The target was a bacterial pantothenate synthetase, or possibly one domain of it. Its site combined a helical face, the exposed edge of a β-sheet and a hydrophobic patch beside them.

Target sequence: MRMLLNIRIPHEPFNTLVRDGSVGDVISRILEAVKPEAVYFTEQNGGRGAVVIVDLNDPSQIPALAEPWFLMLNADCEFRVVMLPDDLKNAGLAQIGAKWK

The starting binder was a 92-residue miniprotein: SGKVLQKSPRVTVRYDPESKRATITVNADGLSKEEVLRIFRDAFDRVKREAPDVERIFAVGFTSNLGAAGPSRLFKTKREMMAAIRRDMFGE

This is the structural model for those sequences.
Amino acid sequence: MRMLLNIRIPHEPFNTLVRDGSVGDVISRILEAVKPEAVYFTEQNGGRGAVVIVDLNDPSQIPALAEPWFLMLNADCEFRVVMLPDDLKNAGLAQIGAKWK
Amino acid sequence: SGKVLQKSPRVTVRYDPESKRATITVNADGLSKEEVLRIFRDAFDRVKREAPDVERIFAVGFTSNLGAAGPSRLFKTKREMMAAIRRDMFGE
């Protein structure tokens, strides 16, 4: 199952990691452990963040995907199920809409 | 945790022998386009030389404010990786 992780990264310890030149290594370690399909860094509400696309097949995999962000960056992590266009196409919206008039 | 093939303030290259996946991470702060492209090329060549059994290379560049980033995907070839960097980080 494809999941979107919305990561919110506080200014610390990230600022310290930038100043001491270790932020690239920390990010590299996280990405090696999480093994994402894709990562998009973005600024949100004046802070640092990331959107991370991962595969999640069992709830017991959640700590392996989230704890690297928690422990290394003191970040918040929100999980969302996402659909591809084909997933939406196969959802049967017309049938659902007819049933719930 | 894999093997560290390169580690500097600008570039970290890691290889996981179990998954045969390498990770190239570049801090692009204050670098020109040509410098970023050179760093990614050299890192890719290092992976191929030092981990010849690699199957996938995940490449990501970013700035300290996380305002500029990409391509953040898996690649098999240098040509594909470099094209994605040009497109996603430099608008080509």
């Amino acid at each position: 199952m494809r999941m979107l992780l919305n990561i919110r990264i506080p200014h610390e310890p990230f600022n310290t990691l930038v100043r001491d030149g270790s932020v690239g290594d920390v990010i590299s370690r996280i990405l090696e452990a999480v093994k994402p399909e894709a990562v998009y860094f973005t600024e949100q509400n004046g802070g640092r963040g990331a959107v991370v696309i991962v595969d999640l097949n069992d709830p017991s995999q959640i700590p392996a995907l989230a704890e690297p962000w928690f422990l290394m960056l003191n970040a918040d992590c929100e999980f969302r199920v996402v659909m591809l266009p084909d997933d939406l196409k196969n959802a049967g919206l017309a049938q659902i809409g007819a049933k719930w008039k | 945790s894999g093997k560290v093939l390169q580690k500097s303030p600008r570039v970290t290259v890691r290889y996981d022998p179990e998954s045969k996946r390498a990770t190239i991470t570049v801090n692009a702060d204050g670098l020109s386009k040509e410098e970023v492209l050179r760093i990614f090329r050299d890192a890719f060549d290092r992976v191929k030389r030092e981990a010849p059994d690699v199957e996938r290379i995940f490449a990501v560049g970013f700035t300290s404010n996380l305002g500029a980033a990409g391509p953040s995907r898996l690649f098999k070839t240098k040509r594909e990786m470099m094209a994605a960097i040009r497109r996603d980080m430099f608008g080509e």

All structures and binding outcomes described here came from computation, not from measurement.

The binder's sheet lay against the target helix carrying Asp25, Ser28 and Glu32, while binder Ser72 paired backbone to backbone with target Val39. Binder Phe62 and Leu66 covered the patch around target Phe41. Each variant was built on the best design so far and compared with it.

The first variant combined p.Pro9Glu, p.Phe62Leu and p.Leu66Val, and its predicted affinity was lower. Binder Phe62 had rested on target Val23, Gly24, Ile27 and Phe41, and Leu66 on target Phe14, Phe41 and Arg48; Pro9 only grazed the target. Shrinking both hydrophobic side chains may have left the patch underfilled, but no reliable pose emerged to show it.

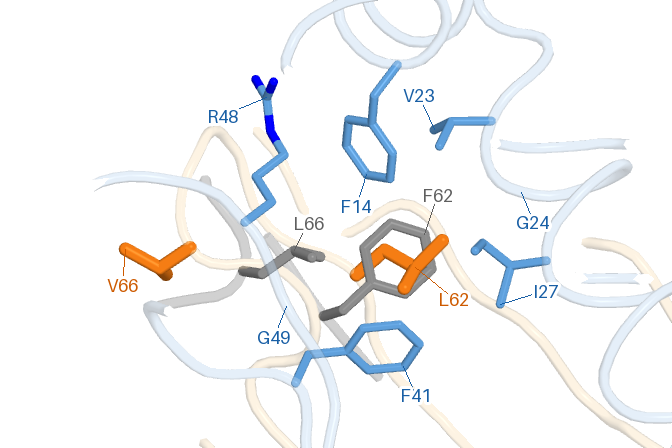
Binder p.Phe62Leu and p.Leu66Val near target Phe14, Ile27 and Phe41, with old side chains gray, new ones orange and target residues blue. Here and below, any dashes link polar atoms that lie close in one sampled model; the discussion ignores those that don't recur across predictions.

With p.Phe58Trp, p.Asn65Leu and p.Ser72Asn, the modelled interaction got much weaker. Binder Phe58 had lain against target Pro36, Ala38 and Val39, next to the strand pairing at Ser72, whereas loop residue Asn65 had no regular partner. Larger side chains might have crowded the sheet edge, although the variant could not be placed with confidence.

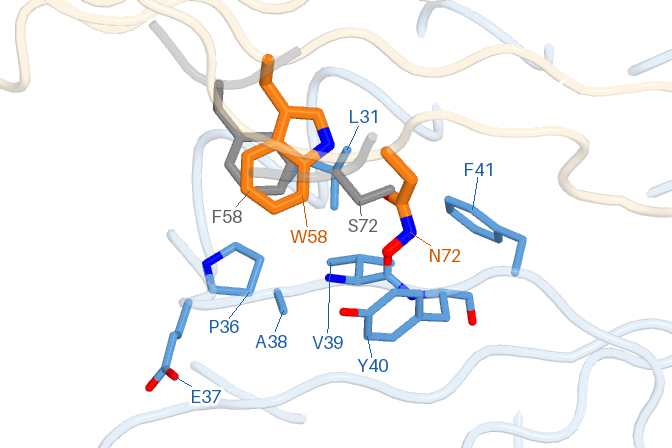
Binder p.Phe58Trp and p.Ser72Asn beside target Pro36, Ala38 and Val39.

The pair p.Arg21Asp and p.Thr25Leu came out behind in the prediction. On the binder's third strand, Arg21 had hydrogen-bonded to the backbone of target Pro36, and Thr25 to target Ser28. Neither replacement side chain normally donates a hydrogen bond, a plausible cost that the uncertain pose could not confirm.

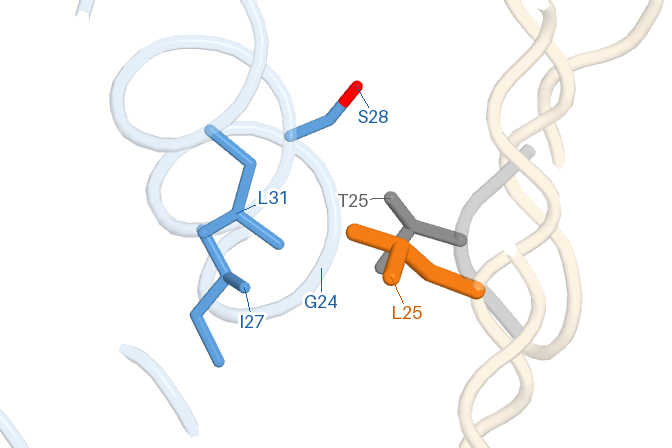
Binder p.Thr25Leu opposite target Ile27 and Ser28.

Introducing p.Lys7Glu and p.Leu66Asn was computed to be unfavorable. Binder Lys7, on the first strand, had formed a salt bridge with target Asp25, which a glutamate would tend to repel. Asparagine also put a polar amide where leucine had met target Phe14 and Phe41. Either could have mattered, and the new contacts were unresolved.

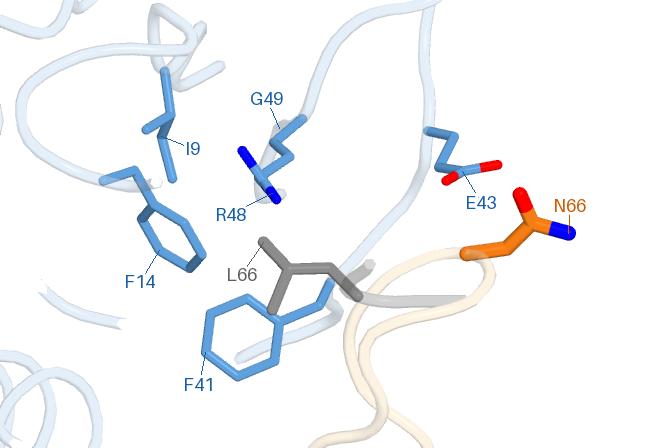
Binder p.Leu66Asn near target Phe14, Phe41 and Arg48, with the variant laid onto the earlier design's pose.

For p.Asn27Phe with p.Leu66Met, predicted affinity was much higher. On the binder's third strand, Asn27 had only brushed target Val23, but phenylalanine settled against both Val18 and Val23. Binder Met66 kept leucine's partners and also reached target Thr42. The aromatic ring and the longer, flexible chain probably covered the hydrophobic surface more fully, though their shares could not be separated. Both mutations were carried forward.

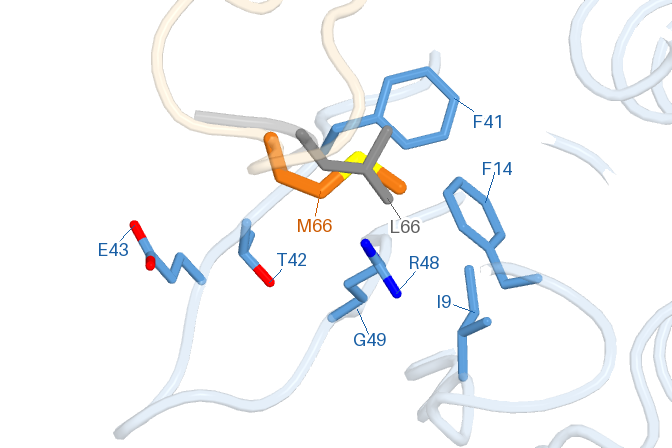
Binder p.Leu66Met among target Phe14, Phe41, Thr42 and Arg48.

A variant carrying p.Gly2Lys, p.Phe27Asn and p.Ser72Val ranked far worse and had no dependable pose. It gave up the binder ring that had covered target Val18 and Val23, along with the serine hydroxyl that had bonded to the backbone of target Val39. Those losses seemed likelier causes than the change at binder Gly2, which had hardly met the target.

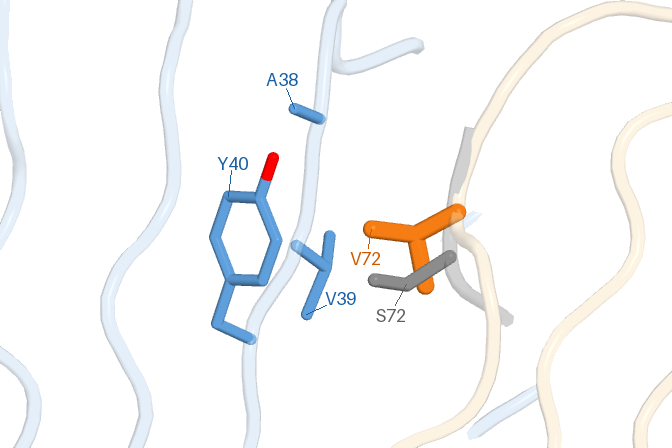
Binder p.Ser72Val next to target Ala38, Val39 and Tyr40.

The mutations p.Phe58Ile, p.Phe62Trp and p.Met66Trp were together computed to be strongly unfavorable. Binder positions 62 and 66 both bordered target Phe41, so two tryptophans may have been too bulky, while branched isoleucine may have fitted target Pro36 less well than a flat ring. Without a trustworthy pose, this remained conjecture.

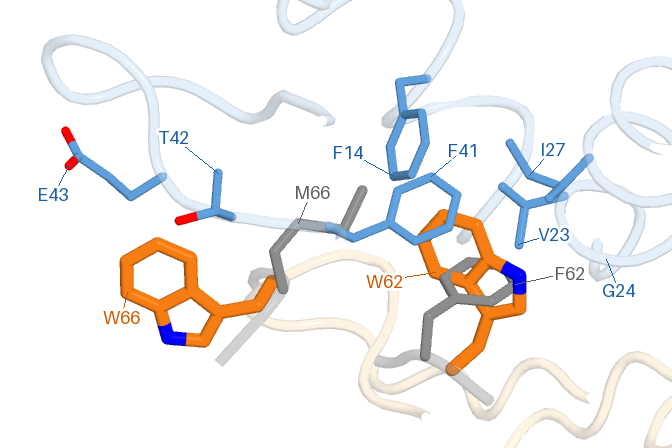
Binder p.Phe62Trp and p.Met66Trp around target Phe14, Ile27 and Phe41.

Combining p.Thr25Leu with p.Ala83Asp weakened the modelled interaction. Binder Leu25 kept contact with target Ile27 and Ser28 and added Gly24, but the hydrogen bond to Ser28 disappeared. Binder Val60 also lost target Leu31, and binder Phe62 lost target Gly24, suggesting that the leucine disturbed its neighbours. Position 83, in the binder's second helix, made no lasting target contact in either form.

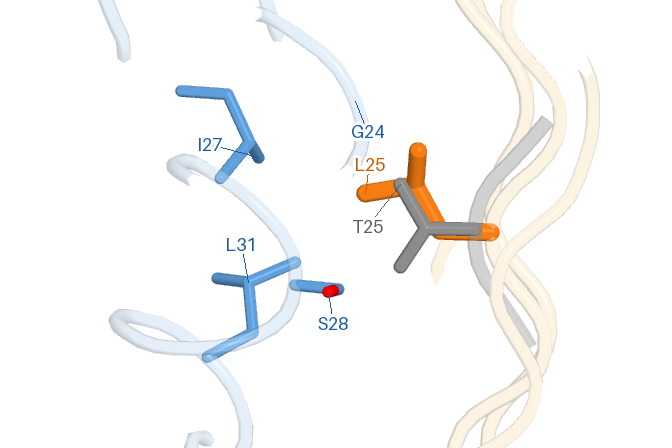
Binder p.Thr25Leu against target Gly24, Ile27 and Ser28.

Predicted affinity was far lower with p.Arg14Tyr, p.Asp16Asn and p.Ala69Ser. On the binder's second strand, Tyr14 still touched target Glu32, but lost arginine's salt bridge to it and its packing on target Ser28 and Arg29. Binder Asn16 traded a salt bridge with target Lys35 for a hydrogen bond to Glu32, and nearby packing on target Leu31, Lys35 and Pro36 fell away. Binder Ser69 gained a hydrogen bond to the backbone of target Phe41, apparently too little to offset the lost charge pairing.

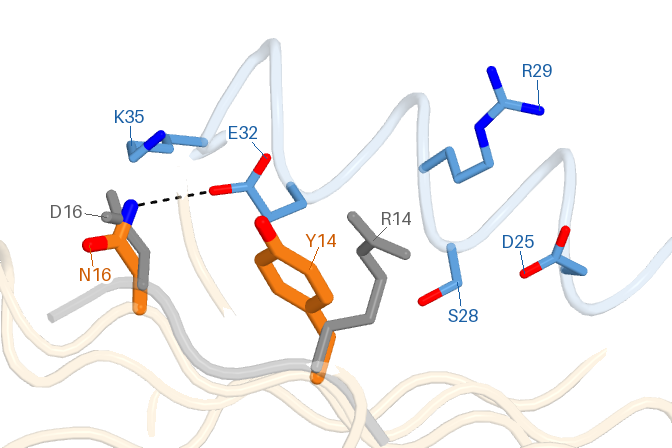
Binder p.Arg14Tyr and p.Asp16Asn facing target Arg29, Glu32 and Lys35.

Paired with p.Leu74Ala, p.Thr25Leu again ranked worse. Binder Leu74, on the fifth strand, had only skimmed target Glu37, and alanine made no steady contact. Leu25 once more lacked the bond to target Ser28, with the same losses at binder Val60 and Phe62. The repetition pointed toward position 25, although that mutation was never tested alone.

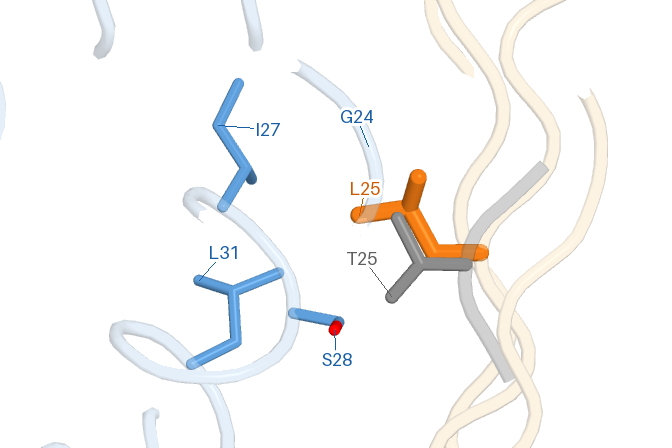
Binder p.Thr25Leu near target Gly24, Ser28 and Leu31.

The combination of p.Arg10Asp, p.Ala69Ser and p.Ala83Asp came out ahead in the prediction. In a binder loop, Ser69 preserved alanine's packing on target Phe41 and added a hydrogen bond to its backbone. A small hydroxyl suits an exposed strand edge, so this was the most visible explanation. Binder positions 10 and 83 had no steady target partners before or after, but indirect effects could not be excluded. All three mutations were kept.

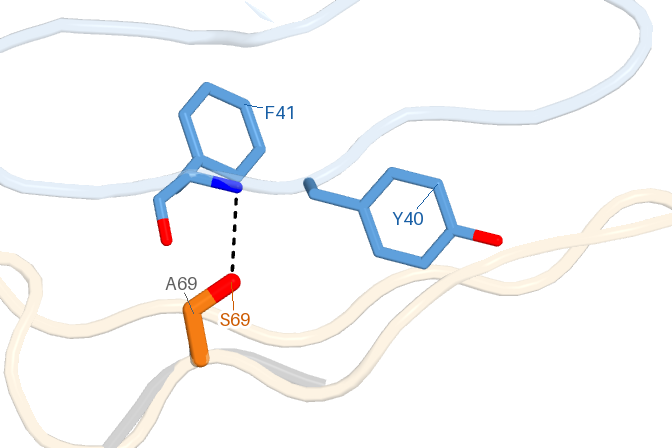
Binder p.Ala69Ser alongside target Tyr40 and Phe41.

When p.Asp16Asn and p.Met66Leu were introduced, the modelled interaction became much weaker. Binder Asn16 lost the salt bridge to target Lys35 and scarcely reached Glu32. Binder Leu66 held target Phe41 and Arg48 but not Phe14 or Thr42. New contacts from binder Thr12 and Arg14 to target Asp25, the latter a salt bridge, evidently did not compensate.

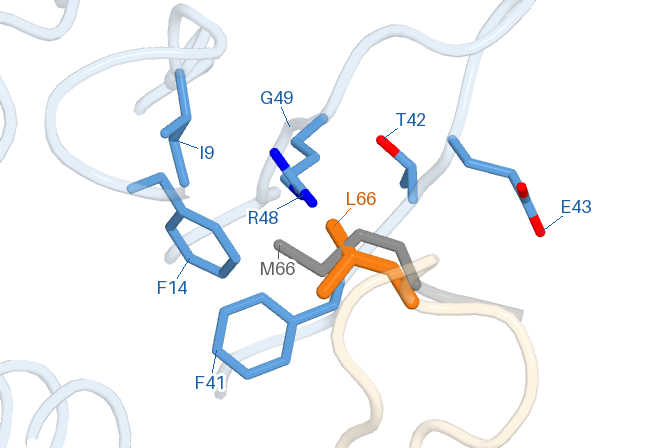
Binder p.Met66Leu near target Phe14, Phe41, Thr42 and Arg48.

The variant with p.Tyr15Met, p.Phe58His and p.Met66Ala fell far behind in the prediction. Binder His58 retained target Pro36 but lost Ala38 and Val39, and binder Ala66 touched only target Glu43, abandoning all of methionine's partners. Binder position 15 remained marginal beside target Glu32. Reduced hydrophobic coverage at both ends of the target strand was the likely cost.

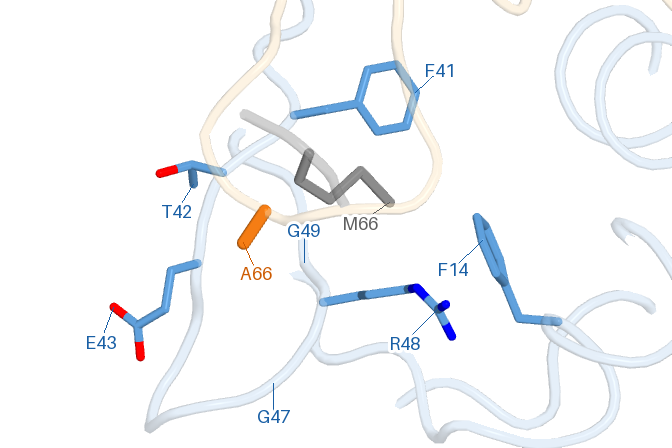
Binder p.Met66Ala near target Phe14, Phe41 and Glu43.

Together, p.Phe62Asp and p.Ser72Thr ranked far worse, leaving no credible pose. Aspartate would put a charge where the binder's ring had covered target Val23, Ile27 and Phe41, probably a costly burial. Threonine kept a hydroxyl for the backbone of target Val39, but whether its extra methyl group fitted was unknown.

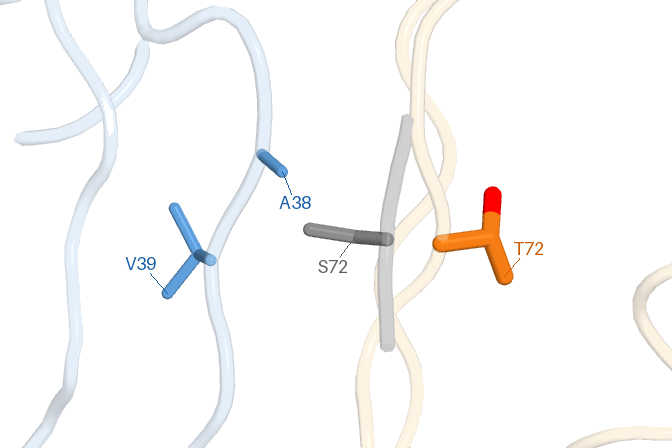
Binder p.Ser72Thr beside target Ala38 and Val39.

The chemically conservative pair p.Arg14Lys and p.Phe58Leu was computed to be highly unfavorable. Binder Lys14 kept the salt bridge with target Glu32 but not the packing along the helix, and Leu58 managed only a glancing contact with target Pro36. Binder Thr25 also lost its bond to target Ser28. Preserving charge and hydrophobicity seemed insufficient without the broad, flat groups of arginine and phenylalanine.

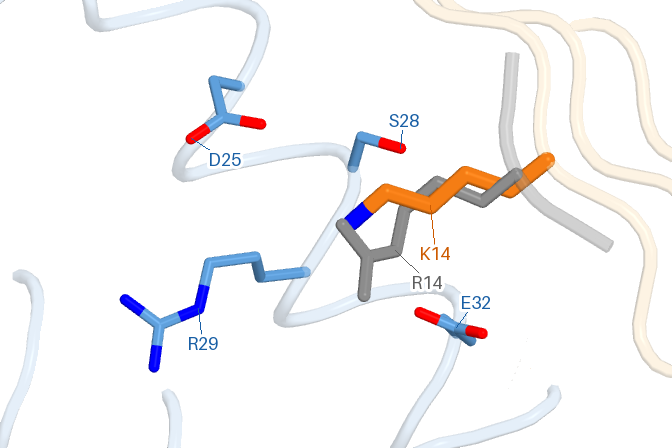
Binder p.Arg14Lys opposite target Ser28, Arg29 and Glu32.

With p.Thr12Val and p.Pro71Ala, predicted affinity was higher. On the binder's second strand, Val12 kept threonine's contact with target Ser28 and also packed against Asp25; the hydroxyl it replaced had made no hydrogen bond to the target. Binder position 71 had no steady target contact either way, but adjacent Ser72 gained packing on target Tyr40, perhaps because removing proline relaxed the loop. Either mutation could have contributed, and both were retained.

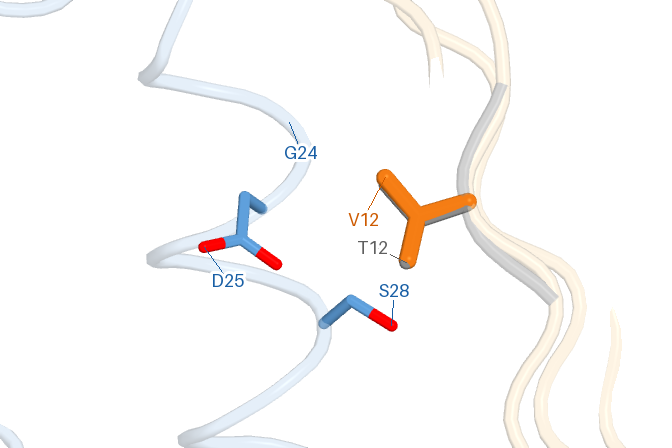
Binder p.Thr12Val against target Asp25 and Ser28.

That variant was the best overall, ranking far better than the start with a confidently predicted interface. It carried p.Arg10Asp, p.Thr12Val, p.Asn27Phe, p.Leu66Met, p.Ala69Ser, p.Pro71Ala and p.Ala83Asp.

Final sequence: SGKVLQKSPDVVVRYDPESKRATITVFADGLSKEEVLRIFRDAFDRVKREAPDVERIFAVGFTSNMGASGASRLFKTKREMMDAIRRDMFGE

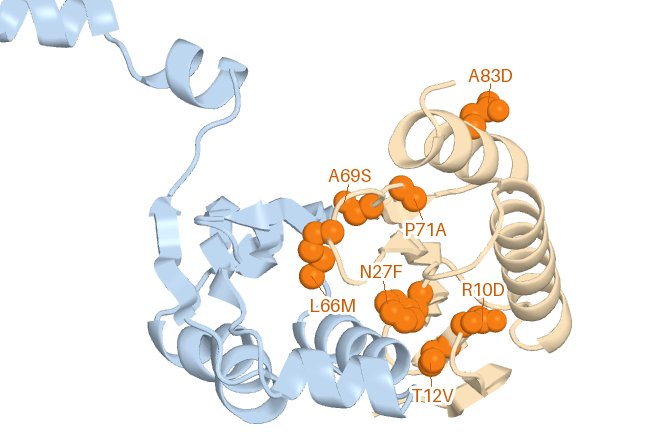
The whole final complex, with the target pale blue, the binder pale orange and side chains that differ from the start as orange spheres.

Because mutations always came in groups, the preferences at individual positions were inferences. The predictions favored well-fitted hydrophobic side chains on the binder: Phe27 over target Val18 and Val23, Phe62 over Val23, Ile27 and Phe41, Met66 across Phe14, Phe41, Thr42 and Arg48, and Phe58 against Pro36, Ala38 and Val39. At the target's strand edge they favored small hydroxyls, with binder Ser69 and Ser72 bonding to the backbone of Phe41 and Val39.

Along the target helix and the following loop, they favored complementary charges, pairing binder Lys7, Arg14 and Asp16 with target Asp25, Glu32 and Lys35, respectively. Binder Val12 supplied compact packing, while Thr25 and Arg21 offered hydrogen bonds to target Ser28 and Pro36. The changes to avoid, as judged by the predictions, were shrinking the hydrophobic anchors, making them polar or enlarging them to tryptophan, replacing Arg14 or Ser72, removing the charge pairs, and exchanging Thr25 for leucine.